Q: The target is a SinR family protein, with this sequence: MTKYLVSYDLSRPGQDYSKLIEHMKSYGTWAHPLKSVWVIVTTKTAVAVRNDASAYLDANDKILVVELGHPAAWRGLSDELTQWLKNNL

The starting binder is this nanobody: QVQLQESGGGLVQAGGSLRLSCAASGRTFSKLHFGWFRKAPGKEREFVAAIVGAFDNTYYADSVKGRFAFSRDNAKNTVYLQMNSLKPEDTAVYYCVAVIPEFFSADNESSYKYWGQGTQVTVSS

Folding the sequences together gives this model.
């Protein structure tokens, strides 16, 4: 199982990205701590994660997938999400 | 508010098959993530399977992978666990579980808000 941060820039604000959001929620372990940032845990490679998400992006959208290391810190997240992060990072 | 009703448990010989059903009441069926956990005598509850998201991705415990298949029927507001090649070690009370998640870990029972009352599966040798 590998932990990824997935971040995207969507070039057309106001376009309907609900299918991208549904896709991100289809991983077995996920959180959505920031508007354009997800944490997921999966057996897939970073390339596979990028490729699968790209089905829901247009040609001008940007995406970054990075494997997460050990140290992590955050501010301004709910207590419930904080507990999730402690359990999964 | 979601209520879950399991059915389809029973007695079966080793090598046999059963299909568990879990009917969900409420208006949010399509938003639910579903799972199955089981409790055998003398053991802690353990994860069996999950079906998640709008694309019905499935996840399985290693002990059931390849033998069990989880599916969803949105028209009937019901999920199914097809259990094949059953073994005596599969004997347990099986619980249907569900959540509308804001974050999620499929194999962690604390992820799930709604729990059924359980259905007994007994596999005889």
């Amino acid at each position: 199982m590998t932990k990824y941060l997935v971040s995207y820039d969507l070039s057309r604000p106001g376009q309907d990205y609900s299918k991208l959001i549904e896709h991100m929620k289809s991983y077995g372990t996920w959180a959505h701590p920031l508007k354009s940032v997800w944490v997921i845990v999966t057996t897939k490679t970073a390339v596979a994660v990028r490729n699968d998400a790209s089905a829901y992006l247009d040609a001008n959208d940007k995406i970054l997938v990075v494997e997460l290391g050990h140290p992590a810190a955050w501010r301004g997240l709910s207590d419930e999400l904080t507990q999730w992060l402690k359990n999964n990072l | 508010q979601v209520q879950l009703q399991e059915s389809g448990g029973g007695l079966v010989q080793a090598g046999g098959s059963l299909r568990l059903s879990c009917a969900a009441s409420g208006r949010t069926f399509s938003k639910l993530h579903f799972g199955w956990f089981r409790k055998a005598p003398g053991k802690e509850r353990e994860f069996v399977a999950a079906i998640v998201g709008a694309f019905d991705n499935t996840y399985y415990a290693d002990s059931v992978k390849g033998r069990f298949a989880f599916s969803r029927d949105n028209a009937k507001n019901t999920v199914y666990l097809q259990m094949n090649s059953l073994k005596p070690e599969d004997t347990a009370v099986y619980y249907c579980v569900a959540v509308i998640p804001e974050f999620f870990s499929a194999d962690n029972e604390s992820s799930y808000k709604y729990w059924g009352q359980g259905t007994q599966v007994t596999v005889s040798s």

All the structures and outcomes here are computed predictions for the binding interface, not measurements.

Numbering each chain sequentially, the first candidate carries G53A and F55G in the binder's CDR2 and E102R in its CDR3. How well does it bind?

A: Probably better than before, so it becomes the parent sequence. E102 only grazes the target's W30, whereas R102 forms a salt bridge with the target's E80. Putting a positive charge in place of a negative one near that glutamate plausibly helps, though the three swaps cannot be judged separately. A53 and G55 make no lasting contact, so the gain comes despite losing F55's packing against the target's E22, H23 and Y56.

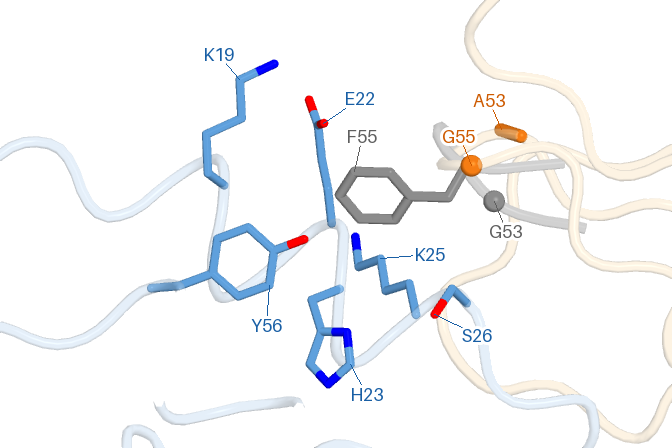
F55G and G53A near the target's E22, H23, K25 and Y56, with old side chains gray, new ones orange and target residues blue. These views use one predicted model apiece and draw its polar contacts as dashes; the text goes by what most predictions agree on, which may be fewer bonds.

Q: Does V52L, in CDR2, strengthen or weaken the complex?

A: It is predicted to weaken it greatly, and the parent stays. V52 rests against S26 on a target helix, and with leucine the binder has no reliable placement. Leucine is also hydrophobic but reaches further, which suggests that this spot has little spare room or needs valine's shape.

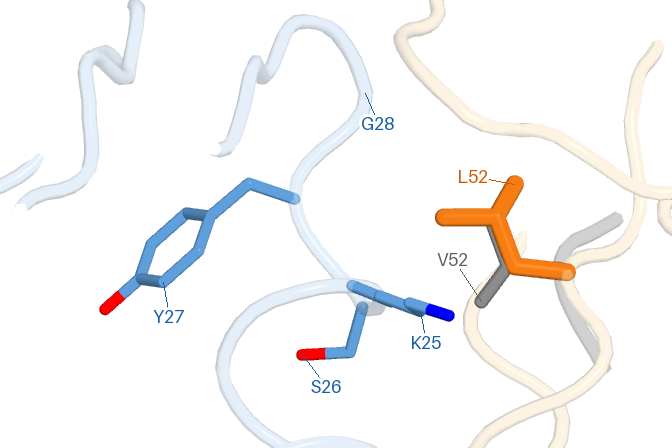
V52L beside the target's K25, S26, Y27 and G28.

Q: Is the candidate with P101R and F104P, both in CDR3, worth pursuing?

A: No, its predicted binding is far worse. In the parent, P101 lies against the target's W30. F104 contacts the target's G28 and W30, and its backbone hydrogen bonds to W84 and to the backbone of W30. The candidate yields no trustworthy complex. Proline lacks a backbone NH, so moving it from 101 to 104 could disturb both the loop's shape and its hydrogen bonding.

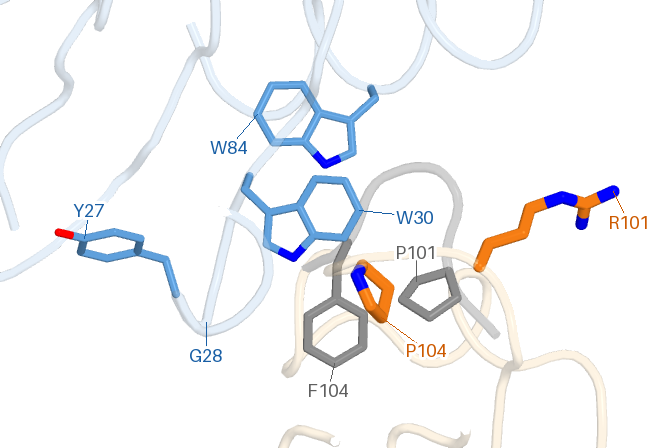
F104P and P101R near the target's G28, W30 and W84, with the variant laid onto the earlier design's pose.

Q: What do A54Q in CDR2 and R102W and F104L in CDR3 do to affinity?

A: They lower predicted affinity sharply, leaving the binding arrangement uncertain. The swaps enlarge a small residue touching the target's E22, remove the charge that pairs with E80, and take away the ring lying on G28 and W30. Any of these could be responsible.

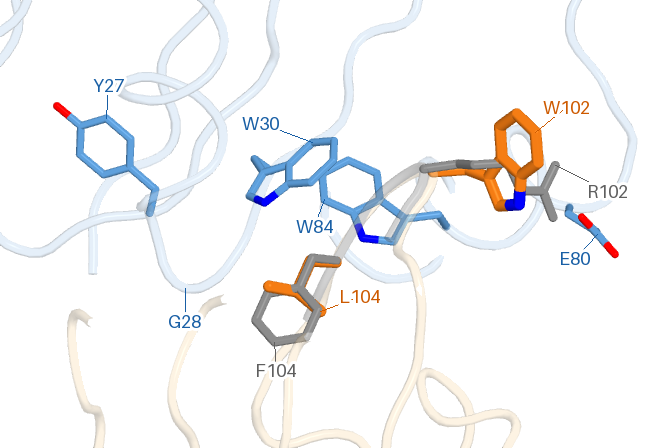
F104L and R102W near the target's G28, W30, E80 and W84.

Q: Is N57D in CDR2, with F103L and A106I in CDR3, a favourable change?

A: No, it is predicted to be very unfavourable, with no dependable fit to the target. In the parent, N57 hydrogen bonds to the target's S26, including its backbone. F103 nestles among the target's A31, E80, L81 and W84, and A106 sits on G28, bonding backbone to backbone. Aspartate lacks asparagine's donor group, leucine offers less surface than phenylalanine, and isoleucine may crowd a close approach, but their effects are not separated.

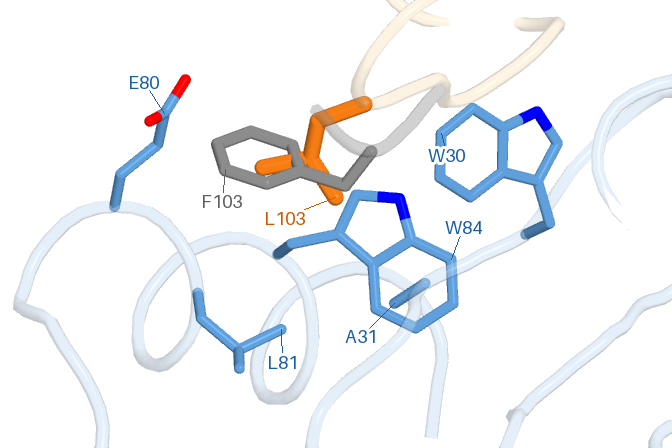
F103L among the target's A31, E80, L81 and W84.

Q: How do P101A, R102L and F104R look for binding?

A: Poor: predicted binding deteriorates badly, and the binder cannot be placed with confidence. CDR3 gives up its rigid proline against the target's W30 and its salt bridge to E80. It also puts a charge where F104 covers G28 and W30, a surface that seems better suited to a nonpolar ring.

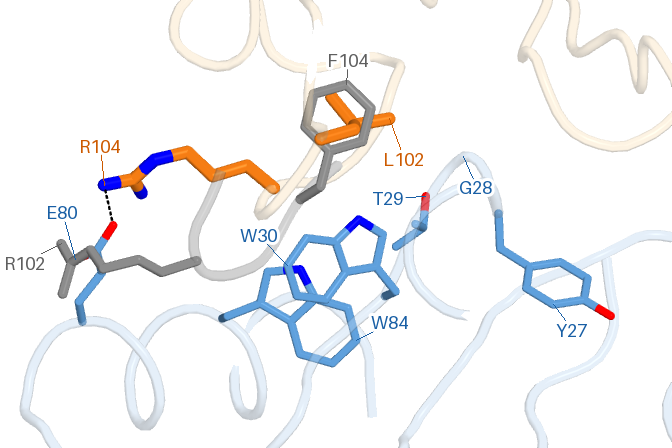
F104R and R102L near the target's G28, W30, E80 and W84.

Q: After Y59W in CDR2, plus P101G and F104Y, how well does the nanobody bind?

A: Probably far less well, and no convincing complex emerges. The parent's Y59 lies on the target's Y27 and G28 and hydrogen bonds to the backbone of S26 and G28. Both 59 and 104 remain aromatic, so rings alone are not enough. The larger side chains may fit badly, or glycine may loosen CDR3 where it meets the target's W30.

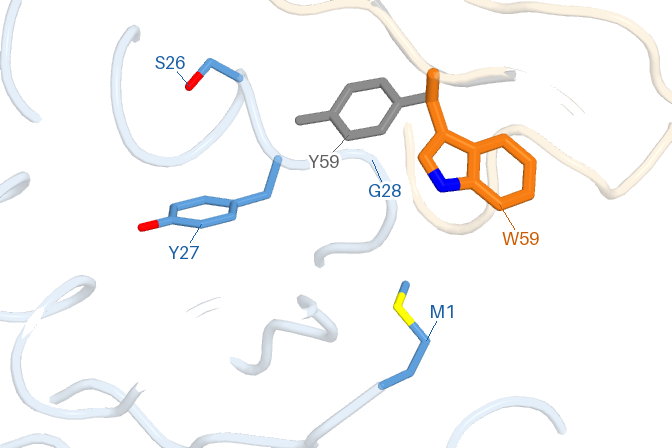
Y59W near the target's S26, Y27 and G28, with the variant laid onto the earlier design's pose.

Q: Does F103Y strengthen or weaken the complex?

A: Neither, as far as the prediction shows, so the swap is not kept. Tyrosine retains phenylalanine's contacts with the target's A31, E80 and W84 but loses the one with L81. The site appears to accept the added hydroxyl without rewarding it.

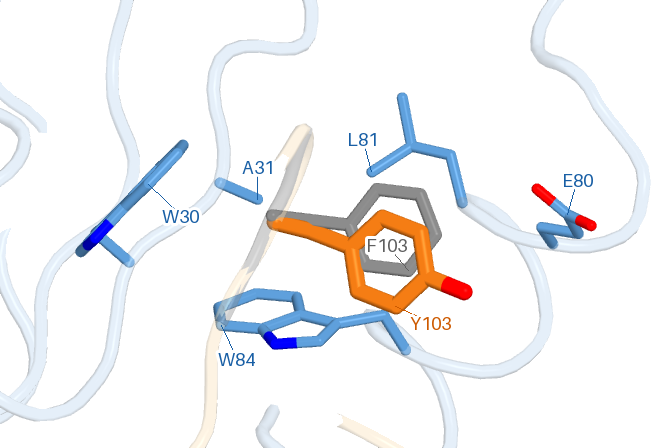
F103Y among the target's A31, E80, L81 and W84.

Q: Is combining V52A, Y59A and F103L worth pursuing?

A: No, it is expected to bind much worse, and its position on the target is unresolved. Each swap shrinks a binder side chain in the interface: V52 against the target's S26, Y59 against Y27 and G28, and F103 against the patch around W84. The combined loss of buried surface is a likely cause.

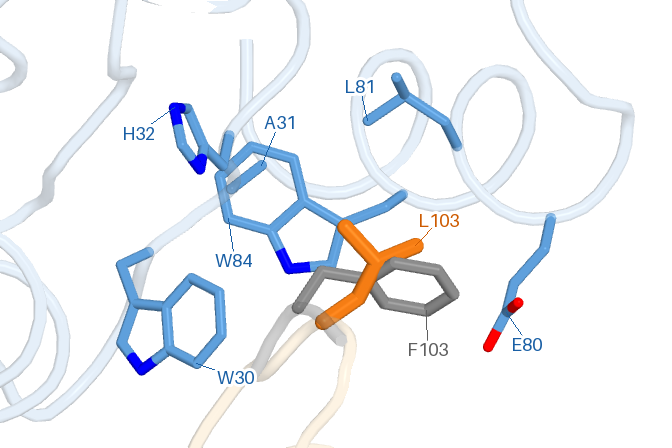
F103L near the target's A31, H32, E80, L81 and W84.

Q: What do H33Y in CDR1 and Y59F in CDR2 do to affinity?

A: They raise predicted affinity, and this candidate becomes the parent. Like histidine, Y33 hydrogen bonds to the backbone of the target's K25, and it adds packing and a hydrogen bond with W30. F59 loses tyrosine's hydrogen bonds but still covers the target's Y27 and G28, while the binder's A54 gains contact with S26. Neither swap can take sole credit, but the hydroxyl at 59 appears dispensable.

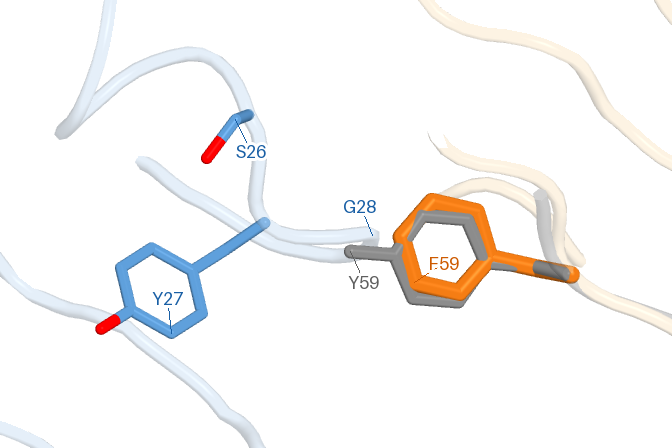
Y59F beside the target's S26, Y27 and G28.

Q: Is Y33N a favourable change?

A: Yes, it is predicted to be favourable, and N33 is carried forward in the new parent. Yet asparagine makes no persistent contact with the target, giving up tyrosine's interactions with K25 and W30. The contacts do not explain this gain. One possibility is that a smaller residue lets the neighbouring loops settle more comfortably.

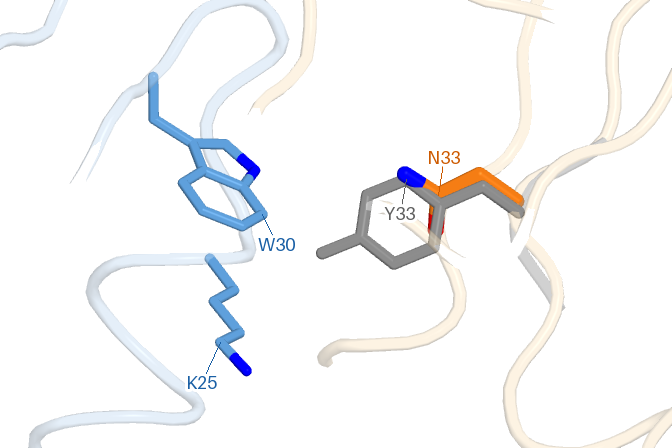
Y33N near the target's K25 and W30.

Q: How do F59L and F104W look for binding?

A: Poor, with a large predicted decline. L59 still touches the target's G28 but no longer Y27. W104 keeps phenylalanine's contacts with G28 and W30 but loses the backbone hydrogen bond to W84. The binder's A54 also loses touch with the target's K25 and S26, suggesting a shifted fit. R102's salt bridge to E80, absent in the current parent, returns without rescuing the candidate.

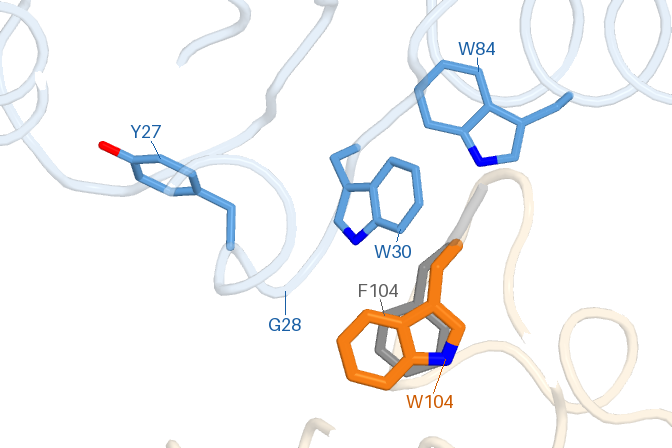
F104W near the target's Y27, G28, W30 and W84.

Q: After F59P, P101V and F104V, how well does it bind?

A: Probably much less well than the parent, and no credible binding mode is found. The rings that cover the target's Y27, G28 and W30 give way to shorter side chains. Adding proline at 59 and removing it at 101 may also distort the binder's backbone.

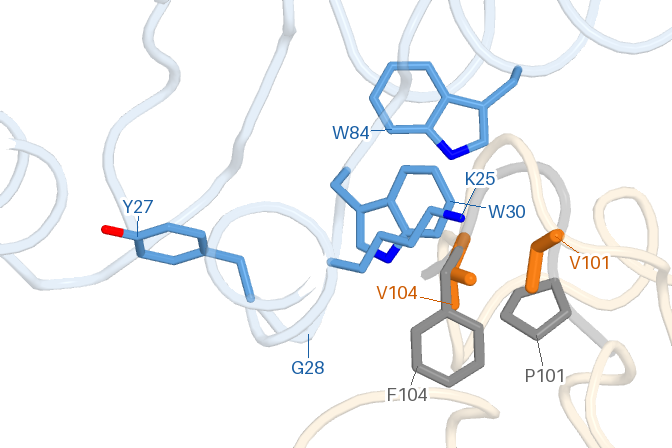
F104V and P101V near the target's G28, W30 and W84.

Q: Do N57T and F59W together strengthen or weaken the complex?

A: They weaken the modelled complex considerably. N57 hydrogen bonds to the backbone of the target's S26, whereas the shorter threonine only brushes that residue. W59 meets the target's Y27 and G28 just as phenylalanine does. The lost hydrogen bond is the visible suspect, though tryptophan's bulk could contribute.

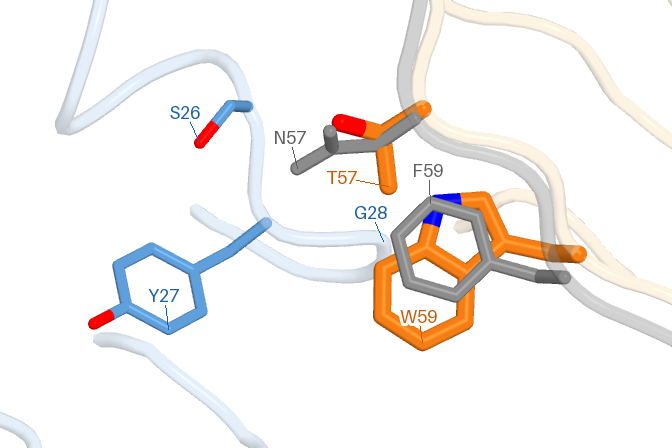
F59W and N57T beside the target's S26, Y27 and G28.

Q: Is R102Y worth pursuing?

A: No, it is predicted to bind worse. Arginine in this parent and tyrosine in the candidate both only skim the target's W30, so direct contacts do not account for the drop. Arginine does pair with the target's E80 in several related structures, which hints that a positive charge is useful here even without a steady salt bridge.

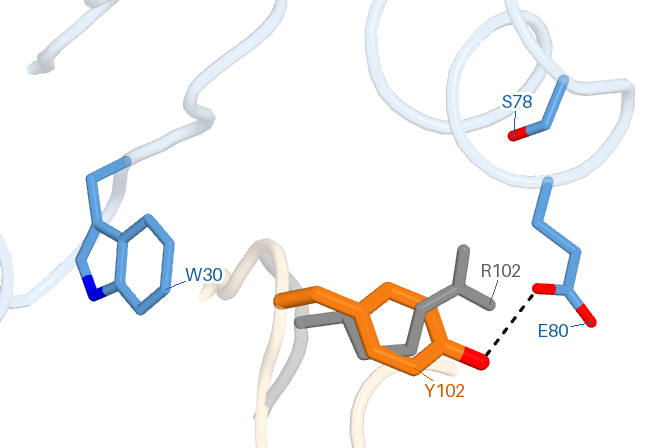
R102Y near the target's W30, S78 and E80.

Q: What do F104L and A106I do to affinity?

A: They lower it greatly in the prediction. Both positions keep their packing and backbone hydrogen bonds, 104 with the target's G28, W30 and W84 and 106 with G28, and R102 regains its salt bridge to E80. In CDR2, however, V52 loses the target's S26 and F59 loses Y27. The altered CDR3 may hold the binder at a slightly different angle, at the other loop's expense.

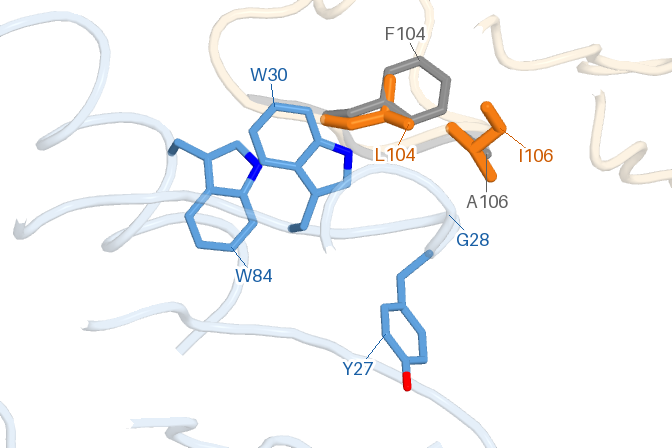
F104L and A106I near the target's Y27, G28, W30 and W84.

Q: Is P101R with S105Y a favourable change?

A: No, it is predicted to be strongly unfavourable, and the binder finds no well-defined position. The parent's P101 lies on the target's W30, and S105 in CDR3 hydrogen bonds to the target's N88. Both replacements are much larger, so crowding is plausible, as is lost loop rigidity.

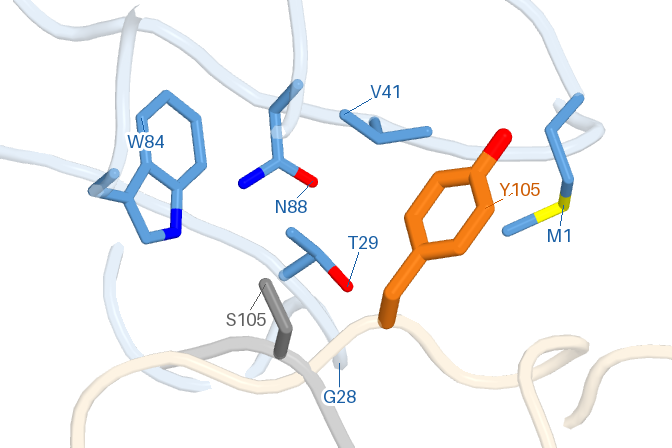
S105Y near the target's T29, W84 and N88.

Q: Which design comes out best overall?

A: The parent established by Y33N, which differs from the start by H33N, G53A, F55G, Y59F and E102R. It is predicted to bind far better than the starting nanobody, with moderate confidence in the modelled interface.

Its sequence is: QVQLQESGGGLVQAGGSLRLSCAASGRTFSKLNFGWFRKAPGKEREFVAAIVAAGDNTFYADSVKGRFAFSRDNAKNTVYLQMNSLKPEDTAVYYCVAVIPRFFSADNESSYKYWGQGTQVTVSS

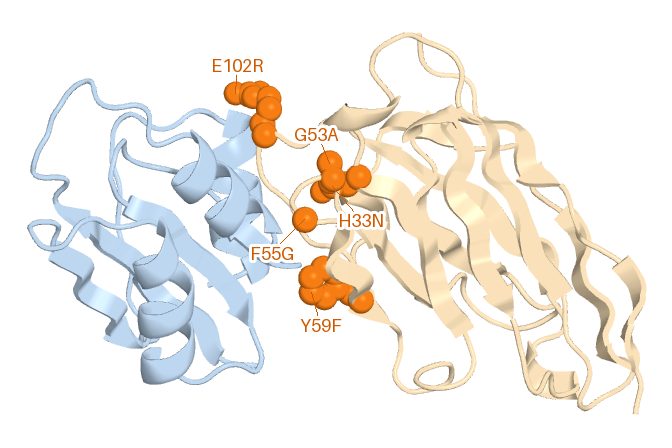
The whole final complex, with the target pale blue, the binder pale orange and side chains that differ from the start as orange spheres.

Q: What does this target want from a binder?

A: The predictions favour a close, largely nonpolar fit secured by backbone hydrogen bonds. In the binder's CDR3, they favour an aromatic ring at 103, phenylalanine or tyrosine, against the target's A31, E80 and W84. They also favour P101 and F104 against W30, small A106 against G28, and S105 bonding to N88. The backbone at 104 and 106 pairs with the target's W30 and G28. Arginine is preferred at 102, near the target's E80.

In the binder's CDR2, they favour V52 and a small A54 against the target helix around S26, N57 bonding to that residue's backbone, and a phenyl ring at 59 over Y27 and G28. The starting ring at 55 is not required, and at 33 in CDR1, asparagine does better than tyrosine despite touching less.

The clearest swaps to avoid are V52L and R102Y, each unfavourable alone. Every candidate replacing P101 or F104 also fares far worse, as does every one altering N57, S105 or A106. Those always carry other swaps too, so the predictions favour preserving these residues as a group without showing how much each contributes.